Q: How does this minibinder sit on its target, Altered inheritance of mitochondria protein 41 from Marasmiineae?

Target: MFPRYSSSLLLLARRYSTTAENDLRKALNSRVKDAMKSKNQLASTTLRSVLSEINAADKAASSPVSSSAIISIIRKAHARRQDSATQFTQASRPDLAEKELKEAELLEEFLPPLLSQDQVDTHLREVIGTLTPEEKAAGPKITGKIFKMFYGKVDKSVVDPEMVKKRVGVLLAEA

Starting design: DLILLSAFIQRLGRQMKDYIRYIMEIARKEGMPPSEENEKEIEMLKEFKERVKEEIEELIRLIEKVIKKMQ

The two are predicted to dock like this:
């Protein structure tokens, strides 16, 4: 039997996929135009770099990639700048580290918040609630199925995977 | 020093992707009448060129510093 999920959680996931895809590309392009008008080279360079990665992903897929893929690209671009800032700080170049951190801060404007622990727990309890008593009693063996069911309903781009792993263990012990 | 050189090369590579994109956009606009938007894009590309020039000069200095330390 299919698990029963809250319709609001399903609508949130669909809204993010549909609305964010159109709005995010539009927001990125609009922000580039604004940066060009104000002669903000740091902003225009940063955003064009991300747009270039998105275009490459589109070509590889032969179609526009999802908002989830775009968010993943931006999260990776953000992480690279954080890493570079650490490297520049370690090399006694805080001036270059500052530039990297300003670029990272700009990219944060386009990243959605991650689901909270409570939201993750809600999804996980729904998934676990669809399991038979025999499946619940299987212990760690059932975690792979739980992950598969959870990520079938919740986009990986909006959750912290380490928190999900932790919460699966906690919630299974409660069952 | 090698950590700094690596980080600088990675940053420069990101900047070069933008320079190429601007050049392609100017080529796309070839033959169009002058406009205020075109003038801002051309000015921005000139600023990019000077910044890239400065970054390449810094890269060369960092490479020379590494070579000197290896001697």

A: The structures are computed, so every effect on binding is a prediction, not a measurement. The binder's first helix runs from Leu4, against target Phe88, past Arg11, paired with target Glu100 and Glu103, to Tyr22 and Glu25 at target Arg48. Its second helix sets Met44 against target Met36, Phe48 against target Gln41 and Thr45, and Glu58 beside target Arg93.

Q: What does p.Arg51Glu do in the binder's second helix?

A: The predicted effect is positive, and this variant becomes the reference, the design to build on and compare against. Glu51 keeps arginine's hydrogen bond to target Gln41 and adds a salt bridge to target Lys99, which may prefer an acidic neighbour. Binder Glu41 also gains a bridge to target Arg48.

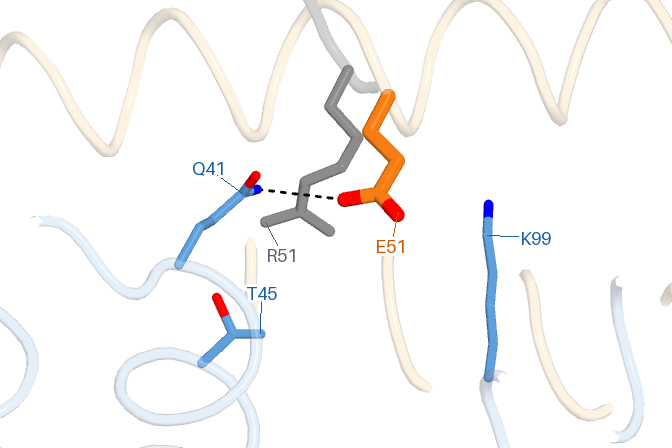
The p.Arg51Glu change, old side chain gray and new orange, with target Gln41, Thr45 and Lys99 in blue. Dashes in these pictures mark polar contacts in a single prediction; the text goes by what most predictions agree on, which may be fewer bonds.

Q: And p.Asp18Asn, in the first helix?

A: It has a positive predicted effect and is carried forward. Asn18 still rests against target Ser49 but lacks aspartate's hydrogen bond to it. Shedding a charge at the interface may help; the contacts alone don't explain the gain.

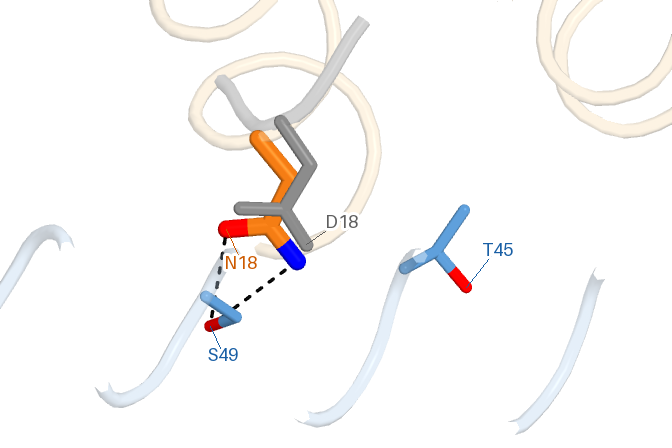
The p.Asp18Asn change beside target Thr45 and Ser49.

Q: What about p.Glu41Asp, in the second helix?

A: The predicted effect is strongly negative, so the reference stands. Glu41 lies against target Met36 and pairs with target Arg48. Aspartate has less reach, but the variant cannot be placed reliably, leaving the cause uncertain.

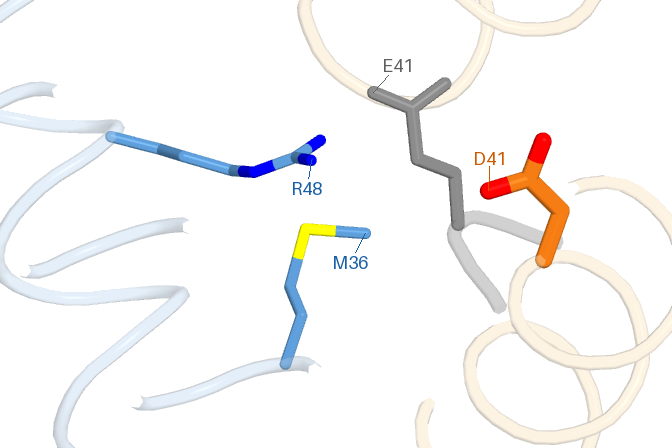
The p.Glu41Asp site with target Met36 and Arg48.

Q: How do p.Arg11His and p.Glu41Val fare together?

A: Their predicted effect is strongly negative, and neither is kept. No dependable binding arrangement emerges. The pair removes charges that bridge to target Glu100, Glu103 and Arg48, a plausible cost that cannot be divided between them.

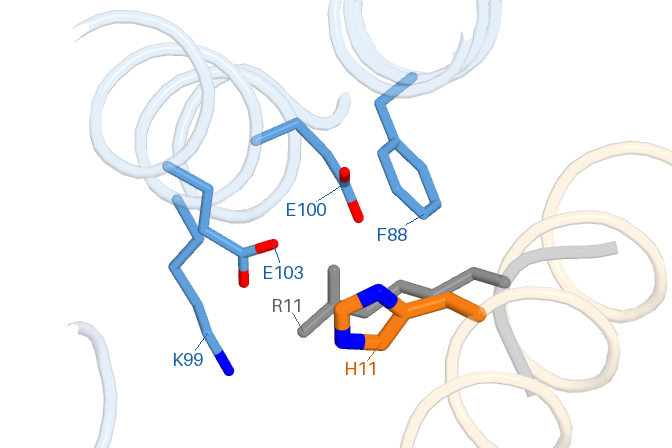
The p.Arg11His site with target Phe88, Lys99, Glu100 and Glu103.

Q: What happens with p.Glu51Phe?

A: The predicted effect is negative, so Glu51 stays. Phenylalanine only grazes target Gln41 and cannot supply glutamate's hydrogen bond, suggesting that this spot suits a polar side chain.

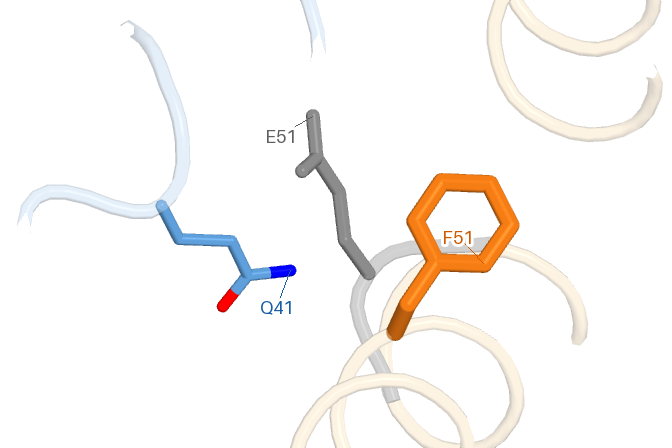
The p.Glu51Phe change beside target Gln41.

Q: And p.Glu58Leu, further along that helix?

A: A large negative effect is predicted, and Glu58 is retained. Its salt bridge to target Arg93 gives way to a faint leucine contact, probably leaving that charge less well compensated. Binder Tyr22 also loses its hydrogen bond to target Arg48.

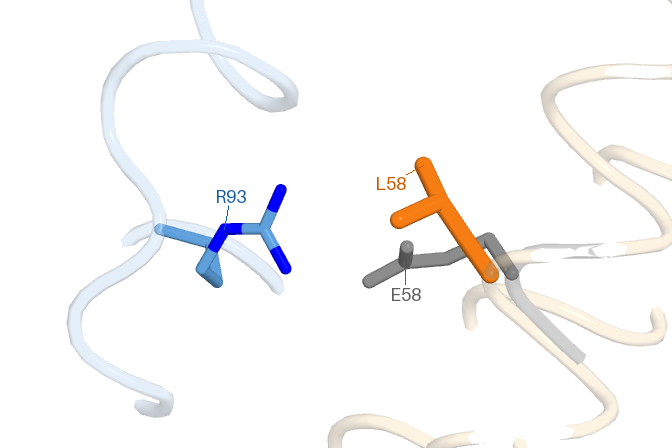
The p.Glu58Leu change beside target Arg93.

Q: What comes of pairing p.Phe8Leu with p.Tyr22Trp in the first helix?

A: The predicted effect is strongly positive, and both join the reference. Leu8 keeps contact with target Phe88 but gives up target Leu96. Trp22 lies against target Arg48 without tyrosine's hydrogen bond. Its broader ring may suit arginine's flat, charged group, though either change could account for the gain.

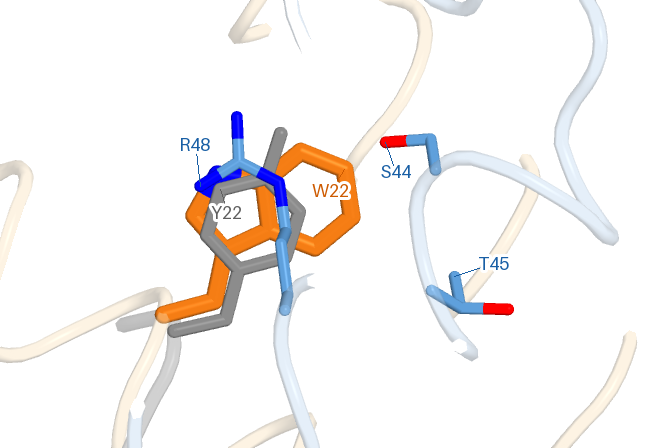
The p.Tyr22Trp change with target Ser44, Thr45 and Arg48.

Q: What does p.Gln10Lys do?

A: The predicted effect is neutral, and Gln10 remains. This first-helix residue only brushes target Gln87, and lysine merely adds a glancing contact with target Asp83, consistent with a peripheral position.

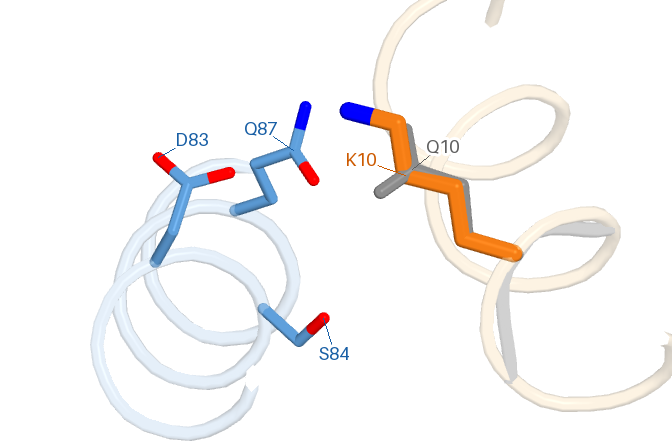
The p.Gln10Lys change near target Asp83, Ser84 and Gln87.

Q: How about p.Leu4Lys with p.Glu55Lys?

A: The prediction is strongly negative, with no trustworthy placement, and both are dropped. Leu4 nestles among target Phe88, Ala91 and Arg93, while binder Glu55 skims target Lys99. Lysines could spoil nonpolar packing and repel those basic residues, but their separate effects are unknown.

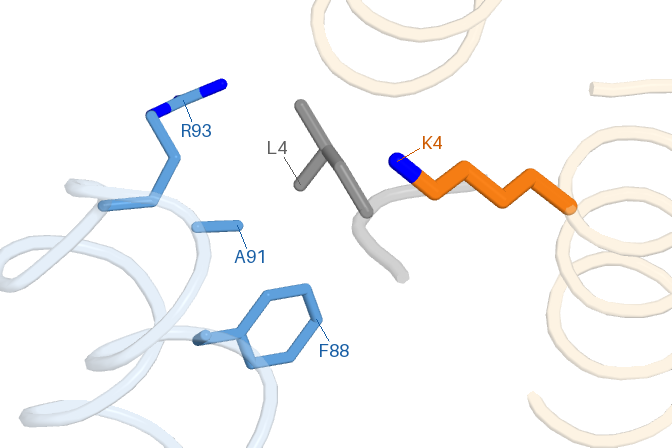
The p.Leu4Lys change, with the variant laid onto the earlier design's pose, near target Phe88, Ala91 and Arg93.

Q: And p.Arg11His alone?

A: Its predicted effect is strongly negative, so Arg11 stays. Arginine leans on target Phe88 and bridges to target Glu100 and Glu103, whereas histidine makes just a hydrogen bond to Glu100. Shorter and mostly uncharged, it seems a poor match for this acidic patch.

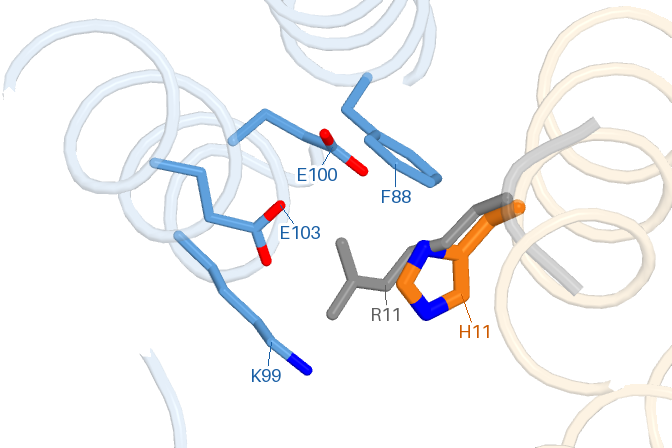
The p.Arg11His change with target Phe88, Lys99, Glu100 and Glu103.

Q: What follows from p.Ala7Gln plus p.Trp22Tyr?

A: Together they have a large negative predicted effect and are set aside. Binder residue 7 still meets target Gln87 and Phe88, and Tyr22 meets target Thr45 as well as Arg48, but binder Ile3 loses target Gln87. Glutamine may crowd the first helix, or the smaller ring may serve less well; neither is isolated.

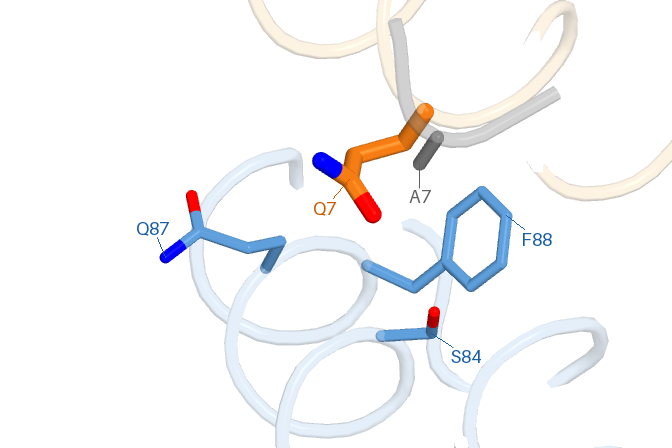
The p.Ala7Gln change beside target Ser84, Gln87 and Phe88.

Q: How does p.Arg21Met compare?

A: Essentially no effect is predicted, and the reference holds. Arginine's contact with target Ser52 becomes marginal with methionine, suggesting that this first-helix contact contributes little.

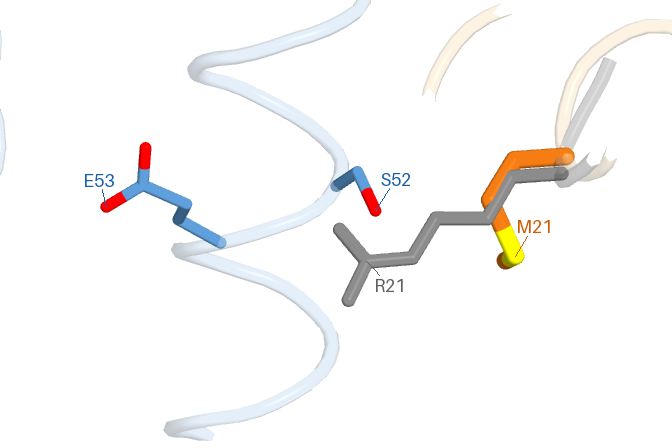
The p.Arg21Met change near target Ser52 and Glu53.

Q: What about p.Trp22Tyr with p.Lys40Glu?

A: The predicted effect is negative, and neither is adopted. Tyrosine, like tryptophan, rests on target Arg48. In the second helix, Lys40 has no stable target partner, and Glu40 scarcely reaches target Met36. That fits a preference for tryptophan, though the charge reversal could contribute.

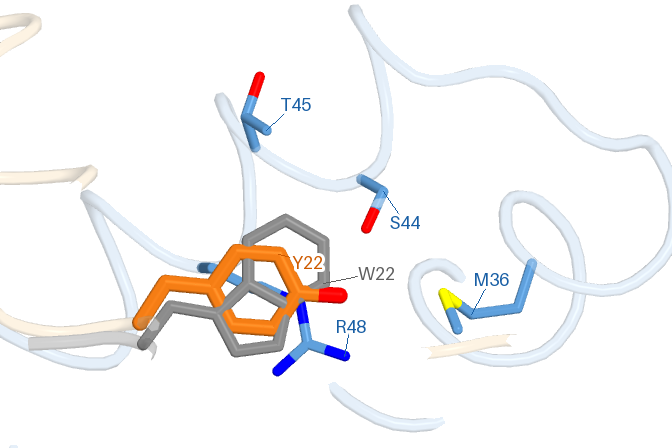
The p.Trp22Tyr change with target Met36, Ser44, Thr45 and Arg48.

Q: And p.Arg11Gly?

A: Here the predicted effect is strongly negative, and Arg11 is kept. The variant finds no convincing position on the target. Glycine removes the side chain that engages target Phe88, Glu100 and Glu103, and may also loosen the helix.

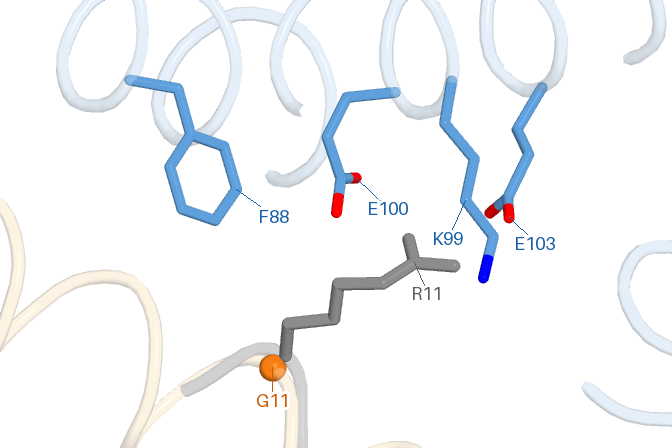
The p.Arg11Gly site with target Phe88, Lys99, Glu100 and Glu103.

Q: What do p.Glu41Ile and p.Met44Tyr do together?

A: A negative effect is predicted, leaving the reference unchanged. Ile41 loses glutamate's hold on target Met36 and Arg48. Met44 fits against target Met36, Lys39 and Gln41, whereas Tyr44 only grazes Arg48. The binder shifts, perhaps through the lost charge, the bulkier ring or both.

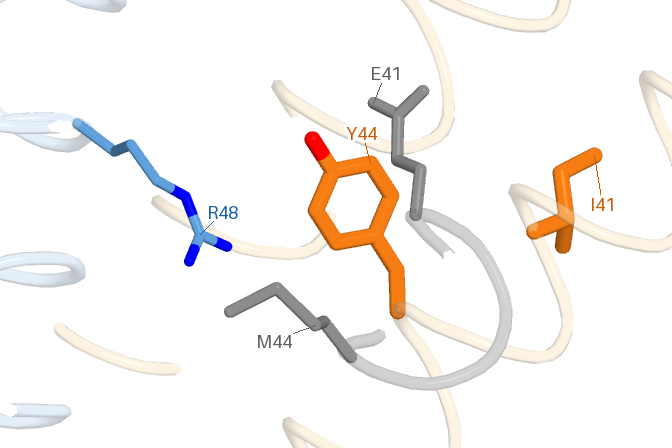
The p.Met44Tyr and p.Glu41Ile changes near target Arg48, with the old binder laid onto the new pose.

Q: How about p.Arg21Ala with p.Glu41Asp?

A: The predicted effect is neutral, so the reference stays. Ala21 retains little of arginine's contact with target Ser52, while Asp41 keeps both the packing against target Met36 and the bridge to target Arg48. Short reach therefore cannot fully explain the earlier p.Glu41Asp result; the surrounding sequence, now different at binder positions 8, 21 and 22, may matter.

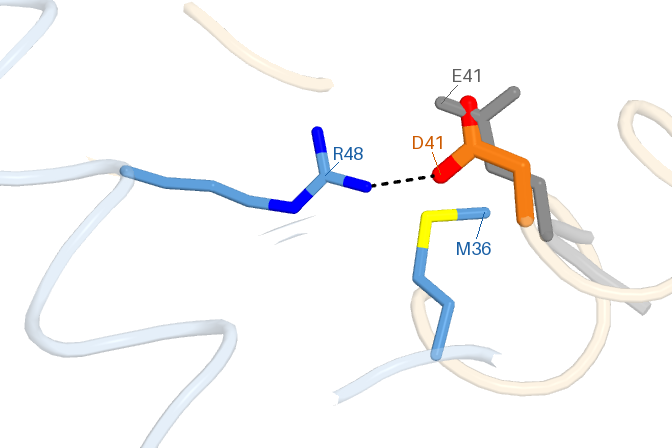
The p.Glu41Asp change beside target Met36 and Arg48.

Q: Which design ranks highest overall?

A: The one carrying p.Phe8Leu, p.Asp18Asn, p.Tyr22Trp and p.Arg51Glu. Against the start, its predicted effect is strongly positive, and its interface is modelled with confidence.

Final design: DLILLSALIQRLGRQMKNYIRWIMEIARKEGMPPSEENEKEIEMLKEFKEEVKEEIEELIRLIEKVIKKMQ

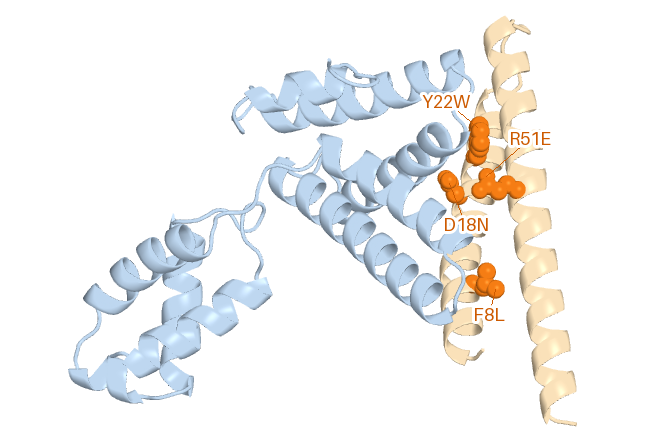
The final complex, target pale blue and binder pale orange, with side chains that differ from the start as orange spheres.

Q: What does this target want from a binder?

A: The predictions favor matched charges: arginine at binder position 11 for target Glu100 and Glu103, glutamate at 58 for target Arg93, and an acid at 41 for target Arg48, with glutamate the safer choice. They also favor binder Glu51 beside target Gln41, and binder Asn18, which hydrogen-bonds to the backbone of target Thr45 in the final model.

Evidence for packing comes from paired changes, so it is less certain. It points to binder Leu4, Ala7 and Leu8 around target Phe88, Trp22 on target Arg48, and Met44 against target Met36. Binder positions 10 and 21 appear tolerant. The predictions disfavor histidine or glycine at 11, hydrophobic replacements for the acids at 51, 58 and probably 41, and lysines introduced together at 4 and 55.